Interviewer: How does a small helical binder cover exposed aromatic rings while accommodating the charged and polar groups around them? That is the problem at this site on the chemotaxis protein CheY from Mesorhizobium.

The target sequence is: MGGPCLKNRSILIATDNFALAFKMKDALEGANVIYPVNTIEDALDLIMSSAVINCALLGVNLQGEATFVAADHLMRRQIPFVFLVGHNASDIPDHYGHIDRYEEPIVPAQLIERIESLAPSSSSFAKF

The starting minibinder, of 64 residues, is: NLLEELKEELYKEAFEALGEEKAEEIVEMFKQYVKFKKGISEEDQKKLLETFKEQIKELYKYLN

This is the structural model for those sequences.
């Protein structure tokens, strides 16, 4: 999988759903997948660093704690992302209403299609 | 103690389904989750274990 359009793309995956994360790592073999990211602190360290992150898959909760502070930093850095919504997820505040959310069970193929849309193959960063 | 018993049970199931490398990662995630949440009850630890087992089964079915 991981076709040429995802080559040299960095995808941050911060989720407690390790089954999905392992499926995505396998399917995105051509991309640089940043996983595991087990705590919000680790996620923030990456998001606030000089690391290249082209898009992110963010669990609404990470180790039982809501990840909205990480979501805010992704938005500040203009990194596109989606929420992964687990069974006992915190309610997502309304101001994130424009952010796509995927509720369990999540089909990897749908996420891959969305990632390709969020991280386009052309060097279009100048248009963002 | 209960945490060690649950870790052993999880490791055995993850190892049998997914192999040593994934089992070690999954058990470490479980340990960090329990350690991070102050005051997590024995009941909640057991619920977390069942959640992890469900994910192991899901991943196994995907791979096979």
């Amino acid at each position: 999988m991981g076709g040429p359009c995802l080559k040299n793309r960095s995808i941050l995956i911060a989720t407690d759903n390790f089954a999905l994360a392992f499926k995505m790592k396998d399917a995105l073999e051509g991309a640089n997948v940043i996983y595991p990211v087990n705590t919000i602190e680790d996620a923030l360290d990456l998001i606030m660093s000089s690391a290249v992150i082209n898009c992110a898959l963010l669990g609404v909760n990470l180790q039982g704690e809501a990840t909205f502070v990480a979501a805010d930093h992704l938005m500040r850095r203009q990194i596109p992302f989606v929420f992964l919504v687990g069974h006992n997820a915190s309610d997502i505040p309304d101001h994130y209403g424009h952010i796509d959310r995927y509720e369990e069970p999540i089909v990897p193929a749908q996420l891959i299609e969305r990632i390709e849309s969020l991280a386009p193959s052309s060097s279009s960063f100048a248009k963002f | 103690n209960l945490l060690e018993e649950l870790k052993e049970e999880l490791y055995k199931e993850a190892f049998e389904a997914l192999g040593e490398e994934k089992a070690e990662e999954i058990v470490e995630m479980f340990k960090q989750y329990v350690k991070f949440k102050k005051g997590i009850s024995e009941e909640d630890q057991k619920k977390l274990l069942e959640t992890f087992k469900e994910q192991i089964k899901e991943l196994y079915k995907y791979l096979n």

Designer: The binder sets its second and third helices against the target's Phe18 and Phe22. These structures and binding effects, however reasonable, are computed rather than measured.

Interviewer: What happens on changing binder methionine 29 to phenylalanine? It sits in helix 2, against target Phe18.

Designer: The replacement is predicted to be deleterious. No reliable binding arrangement emerges, perhaps because a rigid ring cannot fit where the flexible methionine does. The parent sequence, meaning the best design so far, stays as it is.

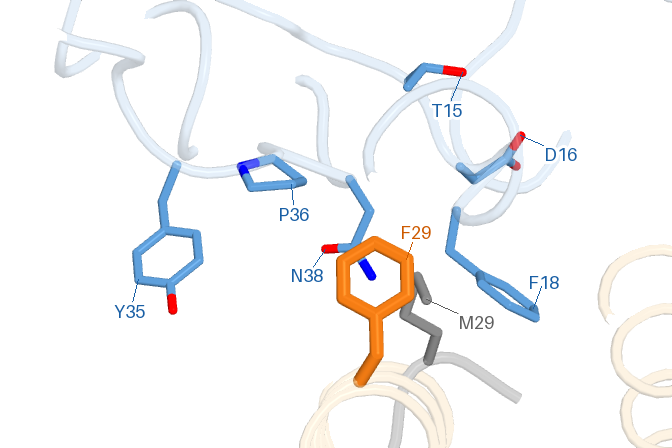
Methionine 29 to phenylalanine near target Phe18 and Pro36, with the old side chain gray, the new one orange and target residues blue. Here and below, any dashes link polar atoms that lie close in one sampled model; some don't hold up in repeat predictions, and the text doesn't count them.

Interviewer: Take tyrosine 33 to methionine in helix 2, with glutamine 55 to glutamate in helix 3.

Designer: Binder Tyr33 touches target Gln63 and hydrogen-bonds to the Gly64 backbone. Binder Gln55 lies against target Asn17 and Phe18 and hydrogen-bonds to the backbone of Phe18 and Ala19. The pair is expected to hurt, leaving the binder's placement uncertain. Glutamate lacks glutamine's hydrogen-bond donor, which may matter, but this variant cannot separate the replacements.

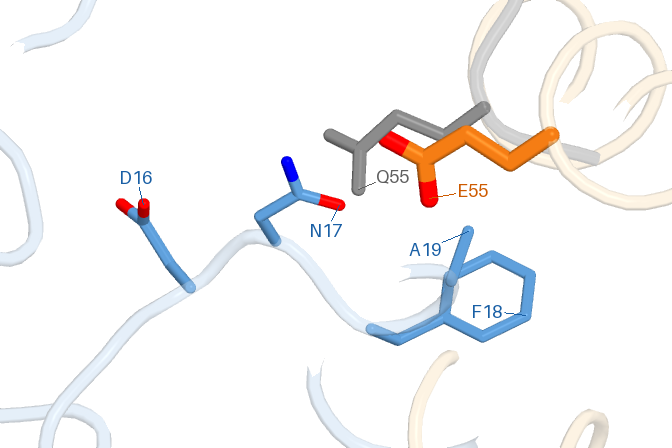
Glutamine 55 to glutamate beside target Asn17, Phe18 and Ala19.

Interviewer: And lysine 37 to serine? That binder loop residue only grazes target Gln63 and Gly64.

Designer: It is predicted to destabilize the complex greatly, and no dependable pose results. Such marginal contacts do not explain so large an effect.

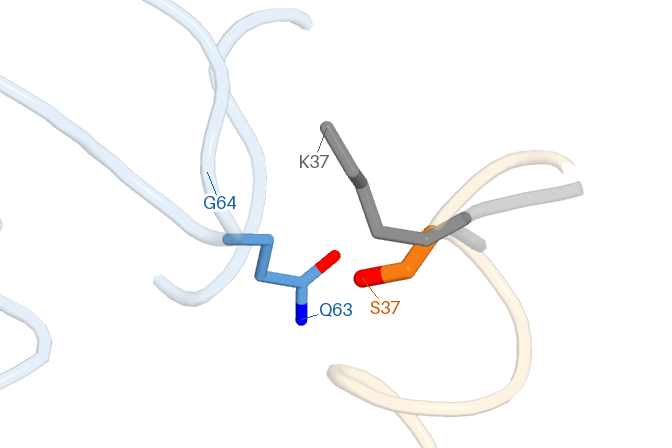
Lysine 37 to serine near target Gln63 and Gly64.

Interviewer: Suppose tyrosine 33 to methionine comes with leucine 63 to tyrosine. Binder Tyr33 meets target Gln63 and Gly64, while Leu63, in binder helix 3, has no lasting partner.

Designer: Together they are predicted to be beneficial, and both enter the parent sequence. The binder shifts, placing its Met33 against target Phe18, Pro36 and Asn38. Its Tyr63 meets target Phe22 and hydrogen-bonds to Asp26, a pairing that suits a ring tipped with a hydroxyl.

Elsewhere, binder Phe36 reaches target Val37 and Asp42. In exchange, binder Ile26 and Met29 leave target Phe18, binder Gln32 loses its hydrogen bond to target Asn38, and binder Glu25 approaches the like-charged target Asp26. The new packing may outweigh those costs, though neither replacement can take sole credit.

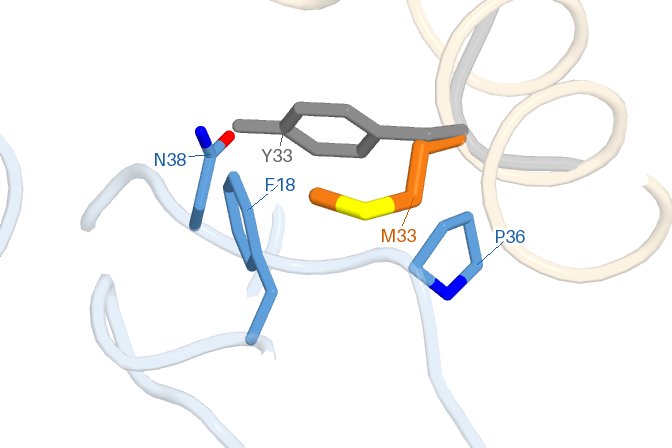
Tyrosine 33 to methionine beside target Phe18, Pro36 and Asn38.

Interviewer: What about lysine 38 to glycine, at a binder loop position with no persistent target contact?

Designer: That is expected to hurt. Glycine finds no partner either, but binder Phe36 loses target Val37 and Leu46, and binder Lys37 loses a hydrogen bond to target Asn38. A more flexible loop may hold these neighbors less well.

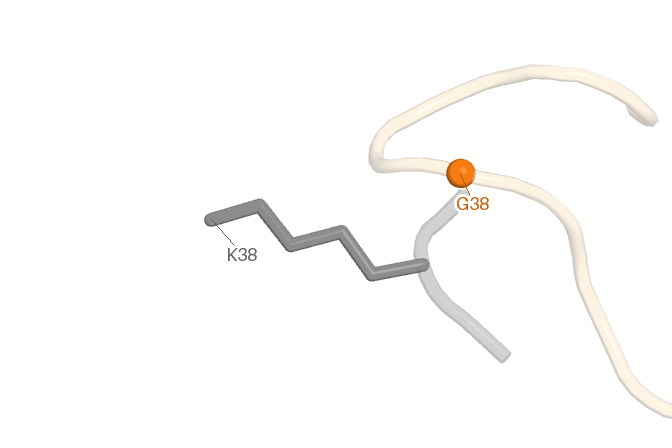
Lysine 38 to glycine, with no target residue near enough to draw.

Interviewer: Binder Tyr62, in helix 3, rests against target Lys23 and Pro108. How does tyrosine 62 to valine fare?

Designer: It is predicted to be strongly deleterious, with no convincing placement of the binder. Valine is probably too short to cover what the ring covers.

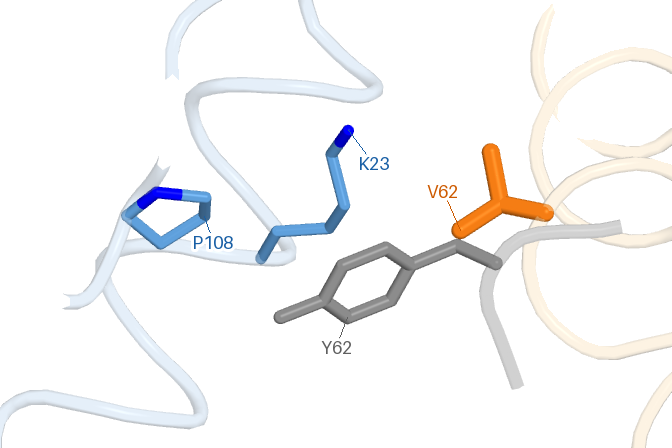
Tyrosine 62 to valine beside target Lys23 and Pro108.

Interviewer: Consider methionine 33 to tyrosine with glutamate 50 to lysine. Binder Met33 touches target Phe18, Pro36 and Asn38, whereas Glu50 in binder helix 3 has no regular partner.

Designer: This variant is predicted to destabilize the complex. Tyrosine keeps only target Asn38. Binder Ile26, Met29 and Leu59 gain contact with target Phe18, but binder Phe36 loses target Val37 and Leu46, and binder Lys37 loses its hydrogen bond to target Asn38. Methionine may fit this surface better, although the charge reversal could also contribute.

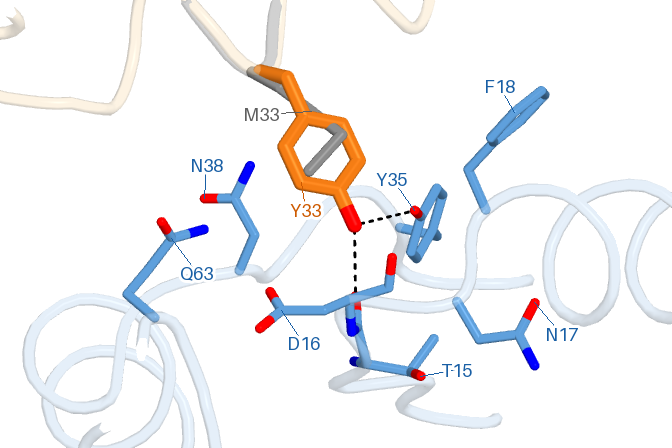
Methionine 33 to tyrosine near target Phe18, Tyr35 and Asn38.

Interviewer: What of leucine 59 to alanine with tyrosine 63 to arginine, both in helix 3?

Designer: Binder Leu59 nestles among target Ala19, Phe22 and Lys23, and binder Tyr63 joins target Phe22 and Asp26. The combination is expected to hurt badly. The pose becomes uncertain, plausibly because both replacements strip nonpolar cover from target Phe22.

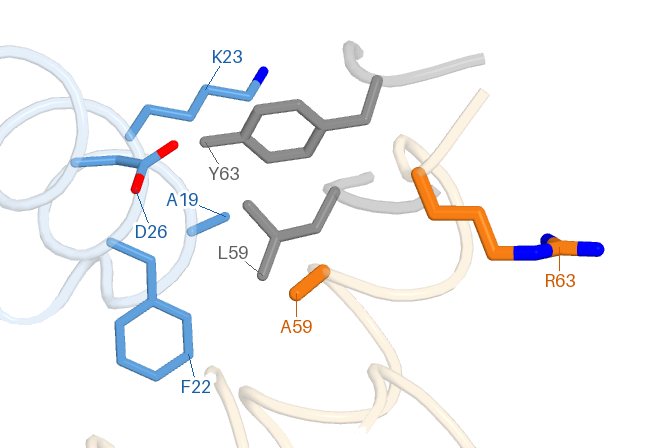
Leucine 59 to alanine and tyrosine 63 to arginine, with target Ala19, Phe22, Lys23 and Asp26.

Interviewer: And glutamate 58 to proline with leucine 59 to phenylalanine?

Designer: Binder Glu58 touches target Ala19 and forms a salt bridge with Lys23, beside the leucine's patch. A large destabilization of the complex is predicted, without a trustworthy pose. Proline could disrupt helix 3, the larger ring could crowd the interface, or both.

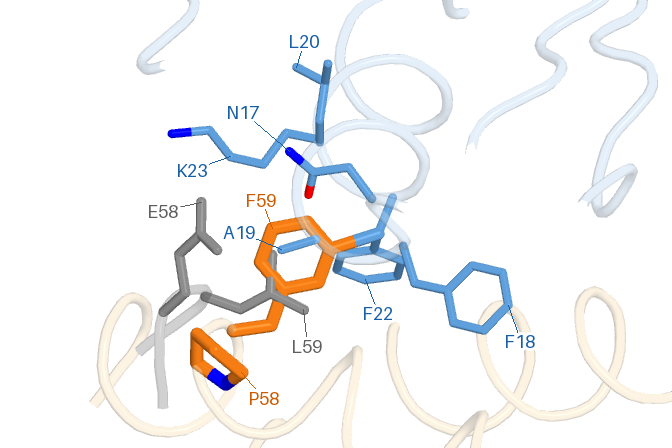
Glutamate 58 to proline and leucine 59 to phenylalanine near target Ala19, Phe22 and Lys23.

Interviewer: What does tyrosine 63 to isoleucine do alone, given that tyrosine's contacts with target Phe22 and Asp26?

Designer: It is predicted to be highly deleterious, and no clear binding mode remains. Isoleucine is hydrophobic too, so the position seems to need the ring, the hydroxyl or their combined reach.

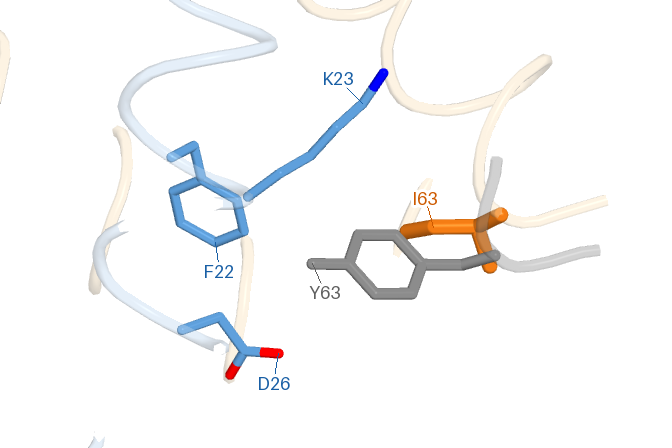
Tyrosine 63 to isoleucine beside target Phe22, Lys23 and Asp26.

Interviewer: Take lysine 37 to tyrosine with glutamate 58 to leucine.

Designer: In the current parent sequence, binder Lys37 hydrogen-bonds to target Asn38 and pairs with Asp42, while binder Glu58 touches target Ala19 and pairs with Lys23. The variant is predicted to destabilize the complex severely. Its arrangement is unresolved, and removing both salt bridges is a likely cause, with the share of each unknown.

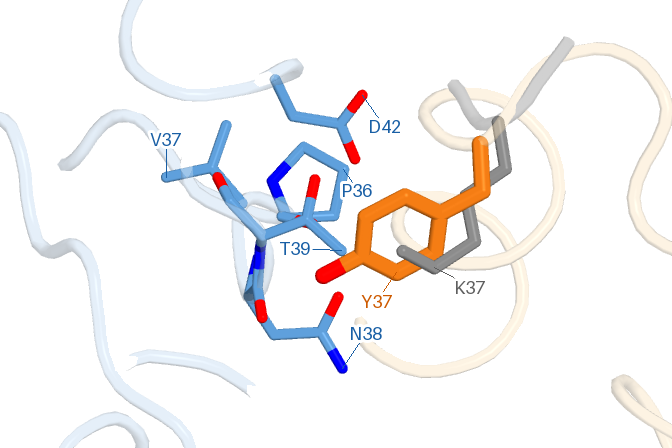
Lysine 37 to tyrosine near target Asn38, Thr39 and Asp42.

Interviewer: How about isoleucine 26 to glutamate with glutamate 58 to valine? The isoleucine, in binder helix 2, leans on target Phe22, and Glu58 of the binder still meets target Ala19 and Lys23.

Designer: These are expected to hurt greatly, and the binder cannot be placed reliably. A charge against the aromatic ring and a missing salt bridge could each be responsible.

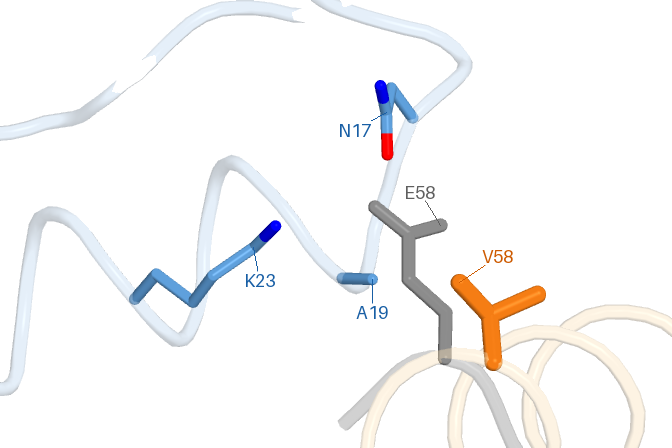
Glutamate 58 to valine near target Asn17, Ala19 and Lys23.

Interviewer: And isoleucine 26 to phenylalanine, at that same contact with target Phe22?

Designer: This replacement is predicted to stabilize the complex and joins the parent sequence. The new ring keeps the contact, while binder Met29 gains target Phe18 and Ala21. Binder Gln55 loses hydrogen bonds to the target backbone at Asp16 and Phe18, but fuller nonpolar packing may more than compensate.

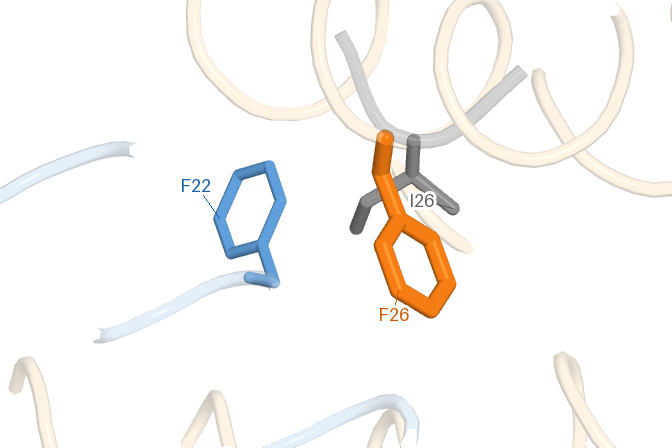
Isoleucine 26 to phenylalanine beside target Phe22.

Interviewer: Binder Thr51, in helix 3, touches target Phe18. What follows from threonine 51 to serine?

Designer: It is expected to help, so the parent sequence takes it up. Serine touches the same ring, and the contacts offer no explanation. Removing a branch next to the backbone might suit the helix.

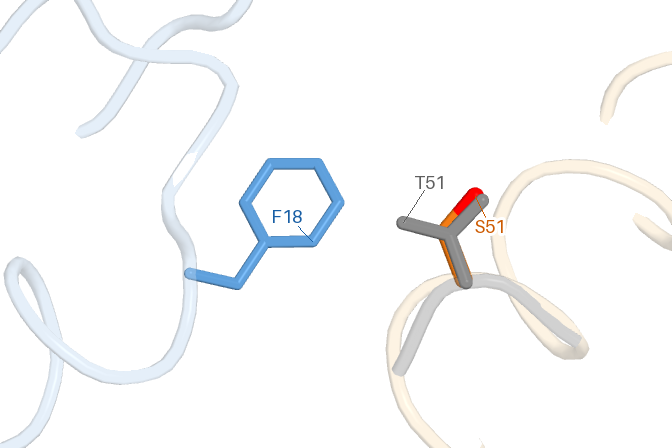
Threonine 51 to serine beside target Phe18.

Interviewer: What about tyrosine 62 to aspartate, where the binder's ring lies along target Lys23?

Designer: That is predicted to be strongly deleterious. Aspartate still touches the lysine and forms a salt bridge with it, but binder Glu58 loses its own. The variant apparently just trades ion pairs while giving up a broad ring, which valine also lacks.

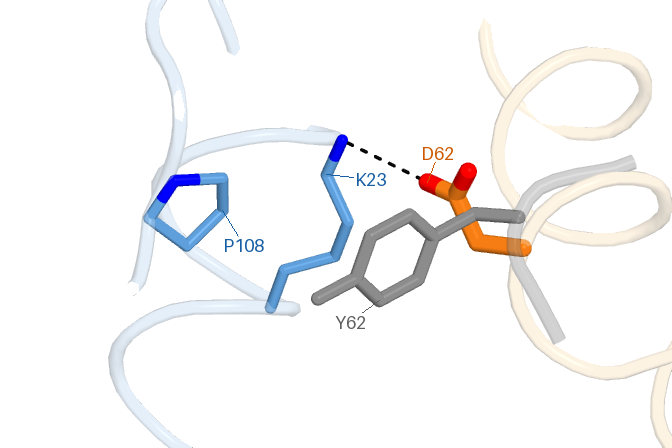
Tyrosine 62 to aspartate near target Lys23 and Pro108.

Interviewer: And lysine 37 to glutamate, at the binder's link to target Asn38 and Asp42?

Designer: The reversal is expected to hurt. The hydrogen bond and salt bridge disappear, and the new carboxylate sits near target Asp42, where it is probably repelled.

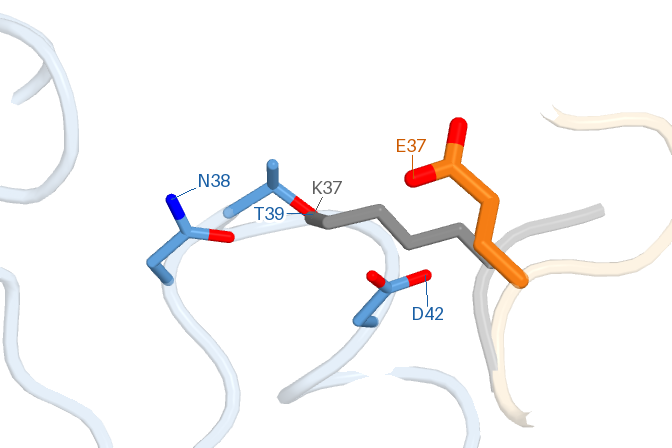
Lysine 37 to glutamate beside target Asn38, Thr39 and Asp42.

Interviewer: Consider lysine 38 to glycine with leucine 59 to proline. The lysine has no stable partner, and the leucine meets target Ala19, Phe22 and Lys23.

Designer: The pair is predicted to destabilize the complex greatly. Neither new residue holds a target contact, and the binder moves. Its Met29 exchanges target Ala21 for Tyr35, while its Met33 and Phe36 lose target Val37 and make new contacts with Asn38. Proline probably removes packing and distorts helix 3, though the glycine is already unfavorable alone in an earlier parent sequence.

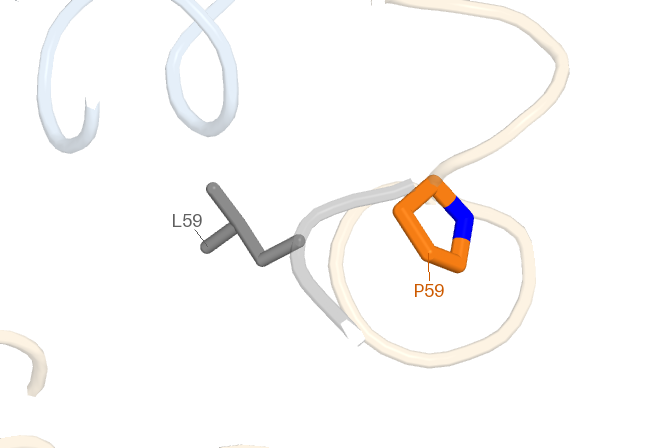
Leucine 59 to proline, with no target residue near enough to draw.

Interviewer: What does leucine 59 to glutamate do at that patch of target Ala19, Phe22 and Lys23?

Designer: It is expected to hurt severely, and no credible pose emerges. Despite the nearby lysine, burying a carboxylate against nonpolar surface is likely to be costly.

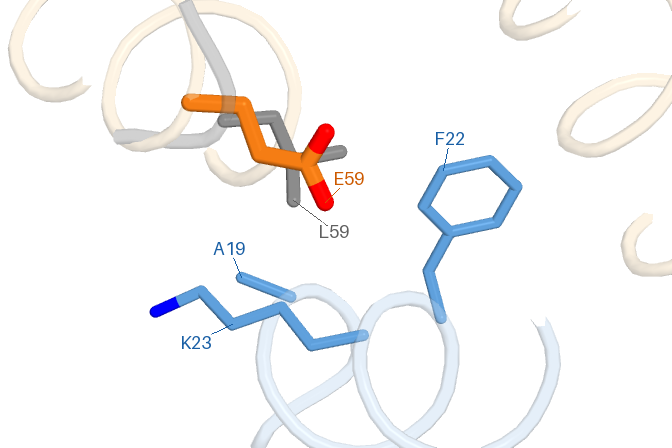
Leucine 59 to glutamate among target Ala19, Phe22 and Lys23.

Interviewer: Binder Met29 now touches target Phe18, Ala21, Phe22 and Pro36. How does methionine 29 to aspartate fare?

Designer: It is predicted to be highly deleterious, leaving the binding mode undefined. A short, charged side chain presumably cannot span this nonpolar patch or make up for the water it must shed.

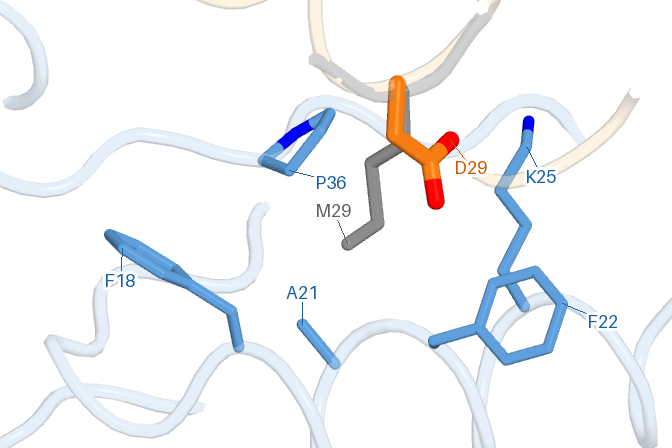
Methionine 29 to aspartate near target Phe18, Ala21, Phe22 and Pro36.

Interviewer: Which design comes out best overall?

Designer: The one combining isoleucine 26 to phenylalanine, tyrosine 33 to methionine, threonine 51 to serine and leucine 63 to tyrosine. Together these are predicted to be strongly beneficial relative to the start, and the interface is modelled with confidence.

Its sequence is: NLLEELKEELYKEAFEALGEEKAEEFVEMFKQMVKFKKGISEEDQKKLLESFKEQIKELYKYYN

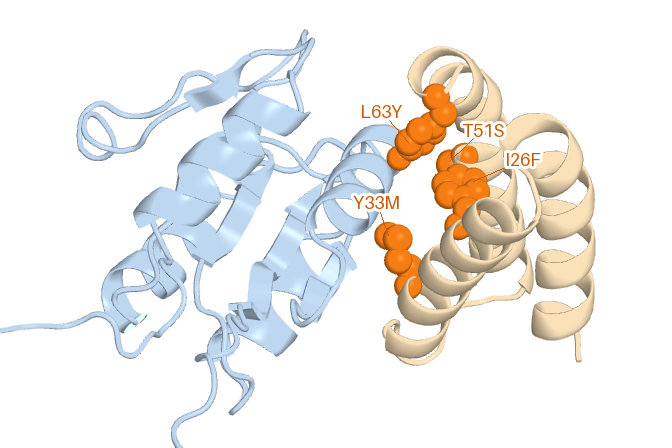
The whole final complex, with the target pale blue, the binder pale orange and side chains that differ from the start as orange spheres.

Interviewer: So what does this target want from a binder?

Designer: The predictions favor nonpolar cover over target Phe18 and Phe22. Binder helix 2 supplies an aromatic ring at 26 and flexible methionines at 29 and 33, though Met33 is never assessed alone. Its Phe36 extends the packing to target Val37 and Leu46. Binder helix 3 supplies Leu48, Phe52 and a small Ser51 around target Phe18, plus a leucine at 59 against target Ala19 and Phe22.

Around that core, they favor matched polar groups. Binder Lys37 pairs with target Asp42, and binder Glu58 with target Lys23. Binder Gln55 hydrogen-bonds to the target backbone at Asp16, Phe18 and Ala19 in the final model. Tyrosines suit binder positions 62 and 63, the first lying along target Lys23 and the second linking target Phe22 and Asp26.

They disfavor acidic side chains at binder positions 29, 37 and 59, smaller substitutes for those tyrosines, and glycine at 38. Proline in helix 3 also looks risky, although it appears only in paired replacements. A new salt bridge is not expected to help if it displaces an existing one and sacrifices a ring.